User: The target is an ArsR/SmtB family transcription factor from Ligilactobacillus sp. DJ3G5/DJ4M19, possibly just one domain of it.

Target sequence: MGDPLRLRILRVLNEQPQTTQTLASSLGCAESTVSRDLQLLRESGMVVPHRQGKFVFYQVTDKLTALIPRFFDYLDENDD

Starting binder: MSFKEFFEELSKEYGISPKKLSKGYKKMLRLIEEMVKRGKSPEYKKMYKKLKKSGSAADLFKMLVEDPEVLDDVKEEEKKEKKKKR

All structures and mutation effects here are inferred from computational predictions, not measured.

What's the effect on binding of mutating the binder from K to Y at position 20 and E to W at position 78?

Model: Negative, by prediction. In the starting binder, K20 in helix 2 forms a salt bridge with target D76, and E78 in helix 5 hydrogen-bonds to target Y74. The mutant has no reliable modelled placement. Trading two polar pairings for bulky aromatics plausibly hurts, but their effects can't be separated. The starting sequence remains the working design.

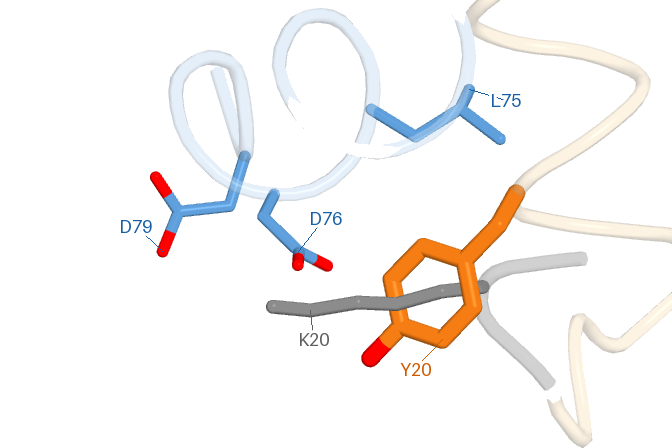
K to Y at binder position 20, with the old side chain in gray, the new one in orange, and target L75, D76 and D79 in blue. Each close-up shows one of several predicted models, with close polar atoms joined by dashes; the text counts only contacts that most of the models share.

User: Could F to D at position 3 and F to L at position 6 cost the binder some of its grip?

Model: Yes, the predicted grip loosens, so the pair is dropped. Both rings sit in helix 1, where F3 lies against target S44 and M46, and F6 against target L7, L10 and M46. Removing both may strip away too much hydrophobic surface, though this design's position is too uncertain to show new contacts.

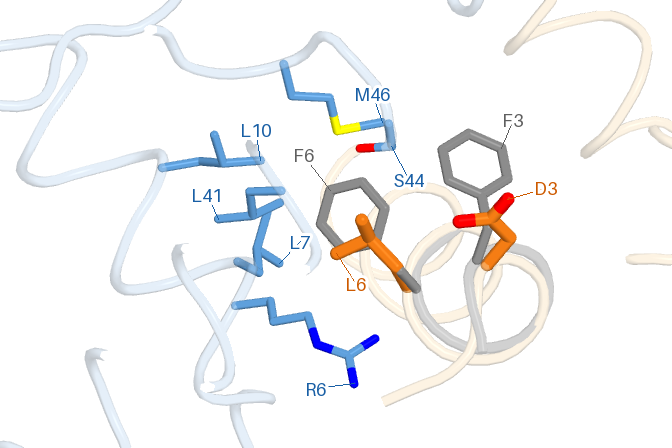
F to D at position 3 and F to L at position 6, laid onto the earlier pose, with target R6, L7, L10, S44 and M46.

User: Give me a call on E to Q at position 9 with V to H at position 65: keep, cut, or indifferent?

Model: Cut; predicted binding worsens. Binder E9 in helix 1 only grazes target P4 and L7, while V65 in helix 4 rests on target L67. A larger, more polar histidine may suit that leucine poorly, but no dependable complex emerges to confirm it.

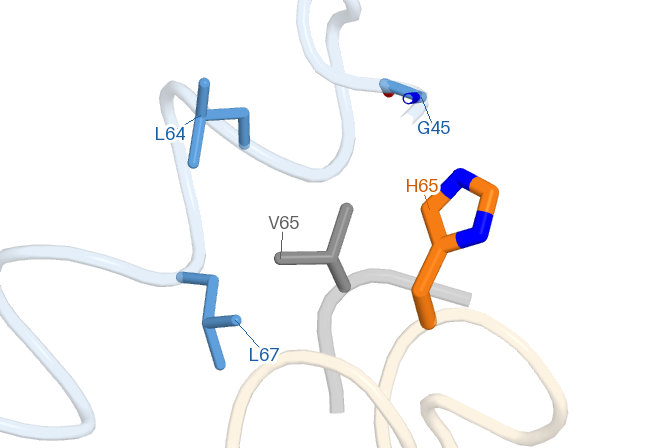
V to H at position 65, laid onto the earlier pose, with target G45, L64 and L67.

User: Which way do M to S at position 1 and E to A at position 9 shift affinity?

Model: Upward; affinity is expected to rise. The binder's terminal M1 leans on target R6, whereas S1 finds no lasting partner in this design. A9 settles against target P4, which E9 only brushes. A small, helix-friendly methyl group may fit beside proline better than a carboxylate, though either mutation could be responsible. Both enter the working design.

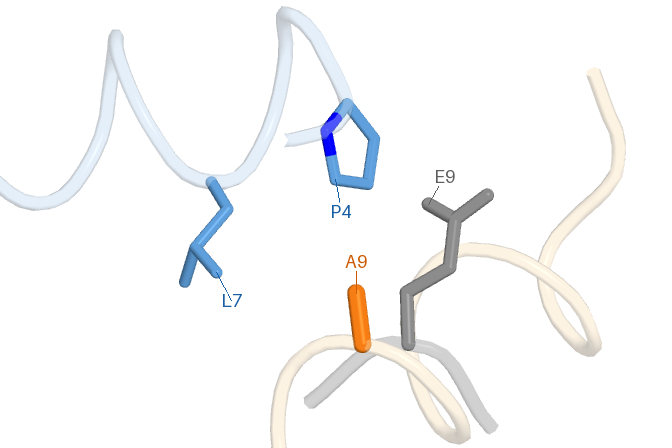
E to A at position 9, with target P4 and L7.

User: Is F to L at position 6, with L to N at position 71, likely to strengthen binding?

Model: No, it is predicted to weaken it greatly, and the working design stays. Binder F6 covers target R6, L7, L10 and M46, and L71 in helix 5 lies along target R70. Both replacements offer less nonpolar surface, a possible cause, but the mutant can't be placed with confidence.

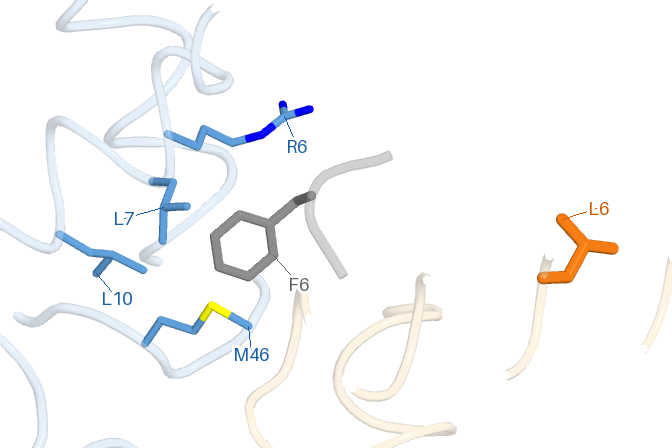
F to L at position 6, laid onto the earlier pose, with target R6, L7, L10 and M46.

User: Real talk, are E to I at position 13 and K to L at position 23 bad news for binding?

Model: Yes, modelled binding suffers, so neither is kept. Binder E13 in helix 1 makes a salt bridge with target R11, while K23 in helix 2 skims target N78, D79 and D80. The new contacts are unresolved, but isoleucine can't form that bridge, and leucine gives up any attraction to the acidic tail.

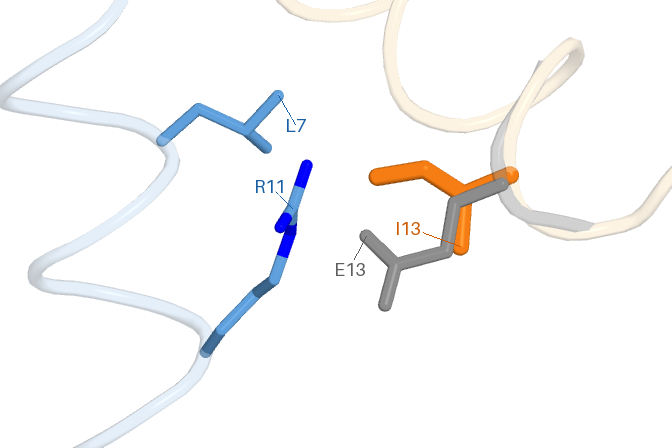
E to I at position 13, with target L7 and R11.

User: What's the effect of S to F at position 11 with K to L at position 23?

Model: Negative, as computed, and the pair is discarded. Binder S11 in helix 1 already touches target F72, so a phenyl ring may crowd it, although there is no trustworthy pose to check. L23 appears in this design and the previous one, so it could also be at fault.

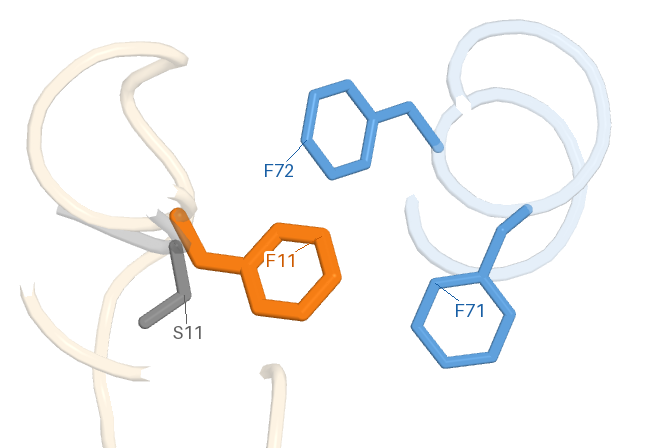
S to F at position 11, with target F71 and F72.

User: Could F to L at position 6 and V to I at position 74 loosen the binder's grip?

Model: No, the predicted grip stays about as before, and the working design is unchanged. Binder L6 reaches the same target residues as F6, and I74 in helix 5 meets target Y74 as V74 does. Binder L10 trades target I68 for L7. These hydrophobic swaps seem tolerated, which points to N71 as the likelier problem in its earlier pairing with L6.

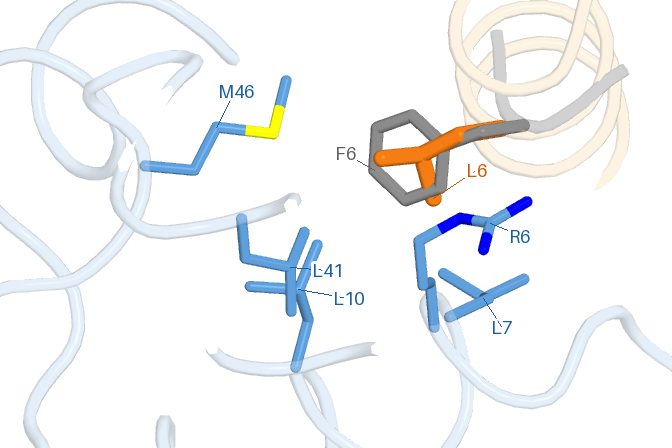
F to L at position 6, with target R6, L7, L10, L41 and M46.

User: Keep, cut, or indifferent: S to A at position 11 with E to R at position 33?

Model: Keep; predicted binding improves by a large margin, and both join the working design. Binder A11 touches target F72 just as serine does, but a methyl group may suit the aromatic ring better, and alanine favors helices. Position 33 in helix 2 has no stable target contact with either side chain. Elsewhere, binder E66 gains a backbone hydrogen bond to target K63. The contacts don't fully explain a gain this large or say which mutation supplies it.

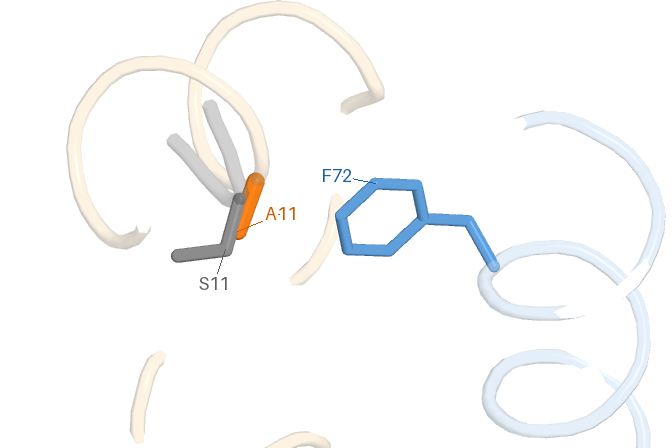
S to A at position 11, with target F72.

User: Predict the direction in which E to K at position 5 and A to Y at position 11 move affinity.

Model: Downward; computed affinity drops sharply, so neither stays. Binder position 5 in helix 1 goes from grazing target P4 to grazing target D3. Y11 still meets target F72, but binder A9 loses target P4 and V65 loses target G45. Both designs with a ring at position 11 fare worse, suggesting limited room, though each carries a second mutation.

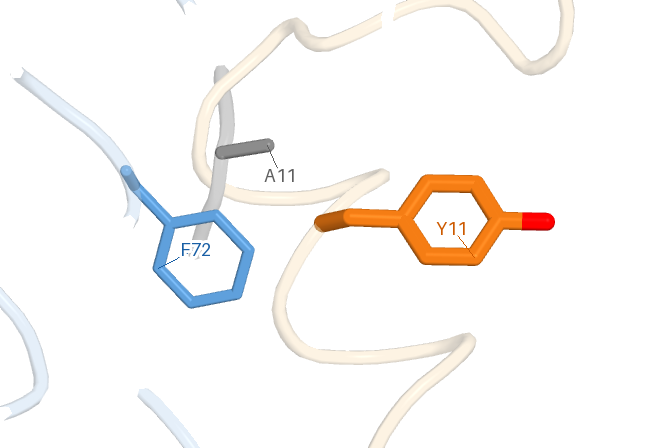
A to Y at position 11, with target F72.

User: Is F to D at position 3, by itself, likely to strengthen binding?

Model: Yes, the prediction is stronger binding, and D3 enters the working design. Binder F3 rests on target M46, whereas D3 forms a salt bridge with target R6. Binder F6 also picks up target L41, and K62 picks up S44, while V65 loses target M46, and E66 and P68 lose K63. This lone mutation earns the credit, probably through charge pairing. Its earlier poor showing may reflect the accompanying L6 or the different surrounding sequence.

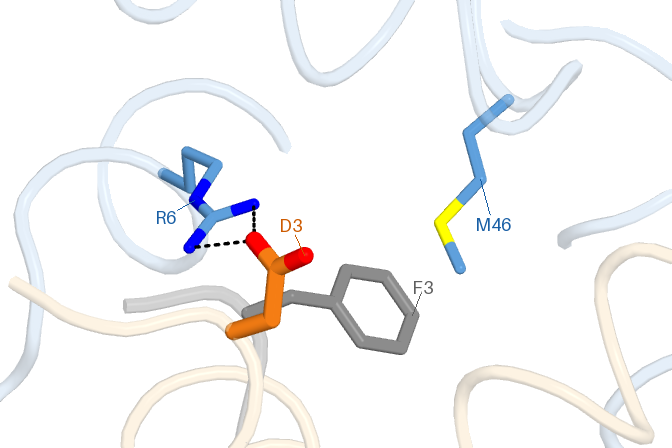
F to D at position 3, with target R6 and M46.

User: Real talk, are K to R at position 23 and E to K at position 76 bad news?

Model: No, good news: predicted binding rises, and both are carried forward. Neither binder position, in helices 2 and 5 respectively, holds a steady target contact before or after, so contacts don't explain the gain. Added positive charge might attract the target's acidic tail from a distance, but that is conjecture.

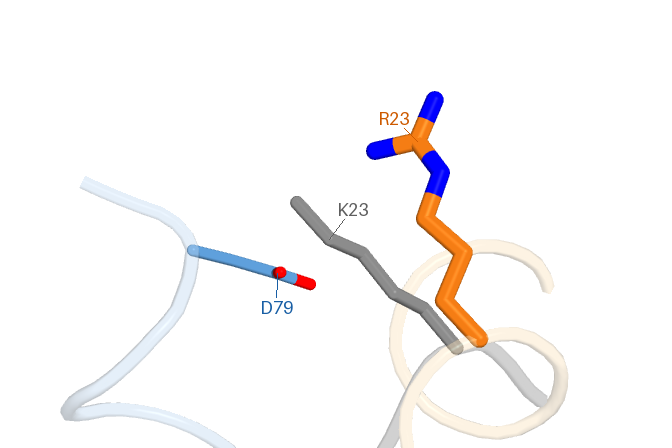
K to R at position 23, with target D79.

User: What do F to M at position 6 and K to Q at position 20 do to binding?

Model: The predicted effect is negative, strongly so, and neither is adopted. Binder F6 nestles among target R6, L7, L10, L41 and M46, while M6 reaches only P4 and L7. Q20 exchanges the salt bridge with target D76 for a hydrogen bond to D79. Binder S1 also loses its contacts with target P4 and R6, present in the working design. Vacating the hydrophobic patch and breaking the charge pair could each contribute.

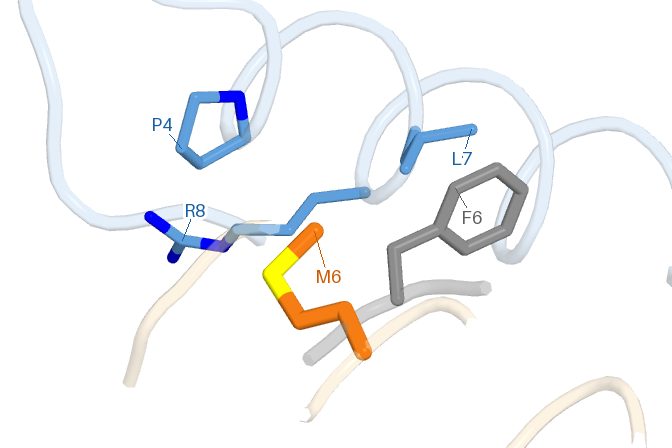
F to M at position 6, the old binder laid onto the new pose, with target P4, L7 and R8.

User: Could K to L at position 62 and K to Q at position 75 cost some grip?

Model: Yes, the modelled grip loosens a great deal, so the working design stands. Binder K62 in helix 4 touches target S44, but L62 lands on target R6 and L7 as the binder shifts position. Q75 in helix 5 keeps lysine's contact with target Y74 and adds a hydrogen bond to R70, while binder S1 and S2 lose their backbone hydrogen bonds to target R6. The leucine may encourage a poorer arrangement overall, though its effect isn't isolated.

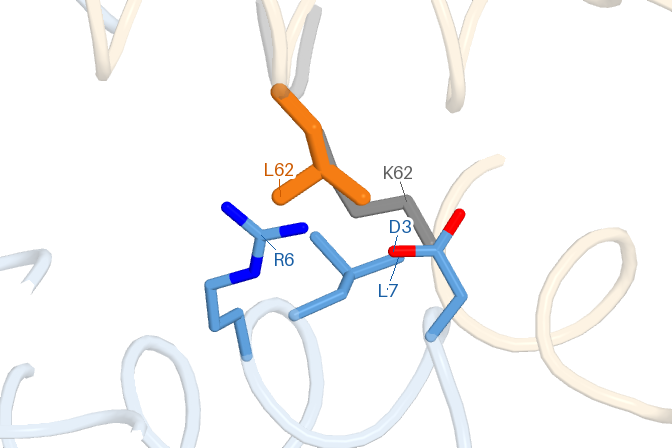
K to L at position 62, the old binder laid onto the new pose, with target D3, R6 and L7.

User: What's your call on E to W at position 66 with K to L at position 75?

Model: Cut; expected binding is much worse. Binder E66 in helix 4 lightly brushes target E43 and K63, and K75 lies against target Y74. Hydrophobic replacements may be ill suited to these partly polar surroundings, but without a credible pose the cause stays open.

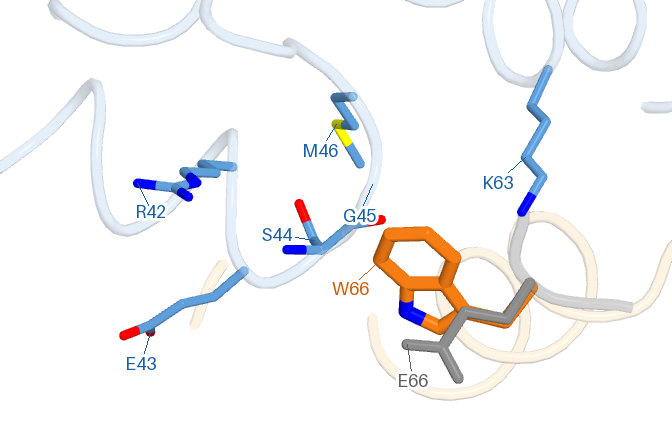
E to W at position 66, laid onto the earlier pose, with target R42, E43, S44, G45, M46 and K63.

User: Which direction does affinity take with D to Y at position 3 and L to Y at position 64?

Model: Downward; predicted affinity falls steeply, and both are rejected. Binder Y3 touches target S44 and forfeits the salt bridge with R6. Y64 in helix 4 retains leucine's contacts with target L67 and F71 and adds a hydrogen bond to the L67 backbone. Binder S1 lets go of target P4 and R6. The losses around R6 may outweigh the new bond, or Y64 may be too bulky.

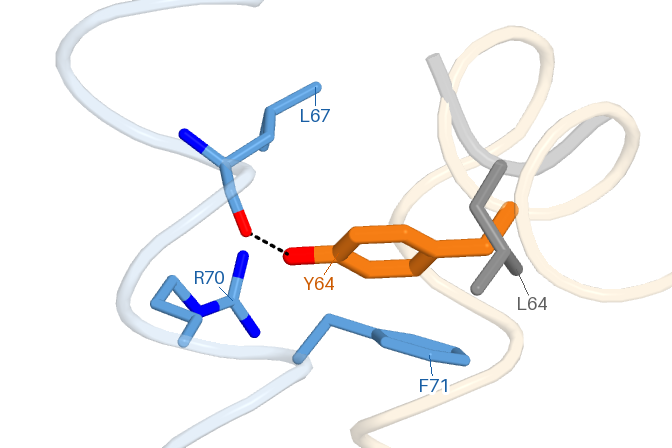
L to Y at position 64, with target L67, R70 and F71.

User: Which design is best overall, and what does this target want from a binder?

Model: The working design is best, with far better predicted binding than the start. It carries S1, D3, A9, A11, R23, R33 and K76.

Final sequence: SSDKEFFEALAKEYGISPKKLSRGYKKMLRLIREMVKRGKSPEYKKMYKKLKKSGSAADLFKMLVEDPEVLDDVKKEEKKEKKKKR

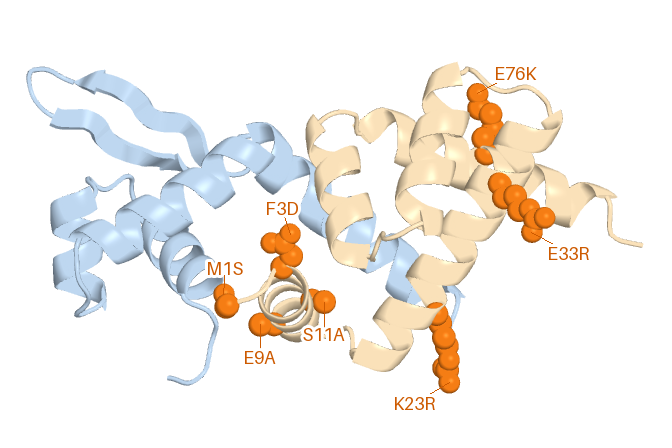
The whole final complex, with the target pale blue, the binder pale orange, and side chains that differ from the start as orange spheres.

The predictions favor a hydrophobic core. Binder F6 fills the patch around target L7, L10, L41 and M46, where leucine also appears tolerable in one design. Binder F7, L10, Y14 and I16 surround target F72, with a small residue, preferably alanine, at position 11. Binder M28, F61, L64 and V65 cover the region of target L67 and F71, while L71, V74 and K75 meet target Y74.

Around that core, they favor complementary polar partners: binder D3 with target R6, E13 with R11, K20 with D76, D72 with R70, and E78 with Y74. Only D3 is supported by a single-mutation design; the rest is inferred from paired mutations or modelled contacts alone. The predictions argue against aromatic rings at position 11, polar replacements at 65 and 71, and trading the binder's charged edge residues for bulky hydrophobic ones.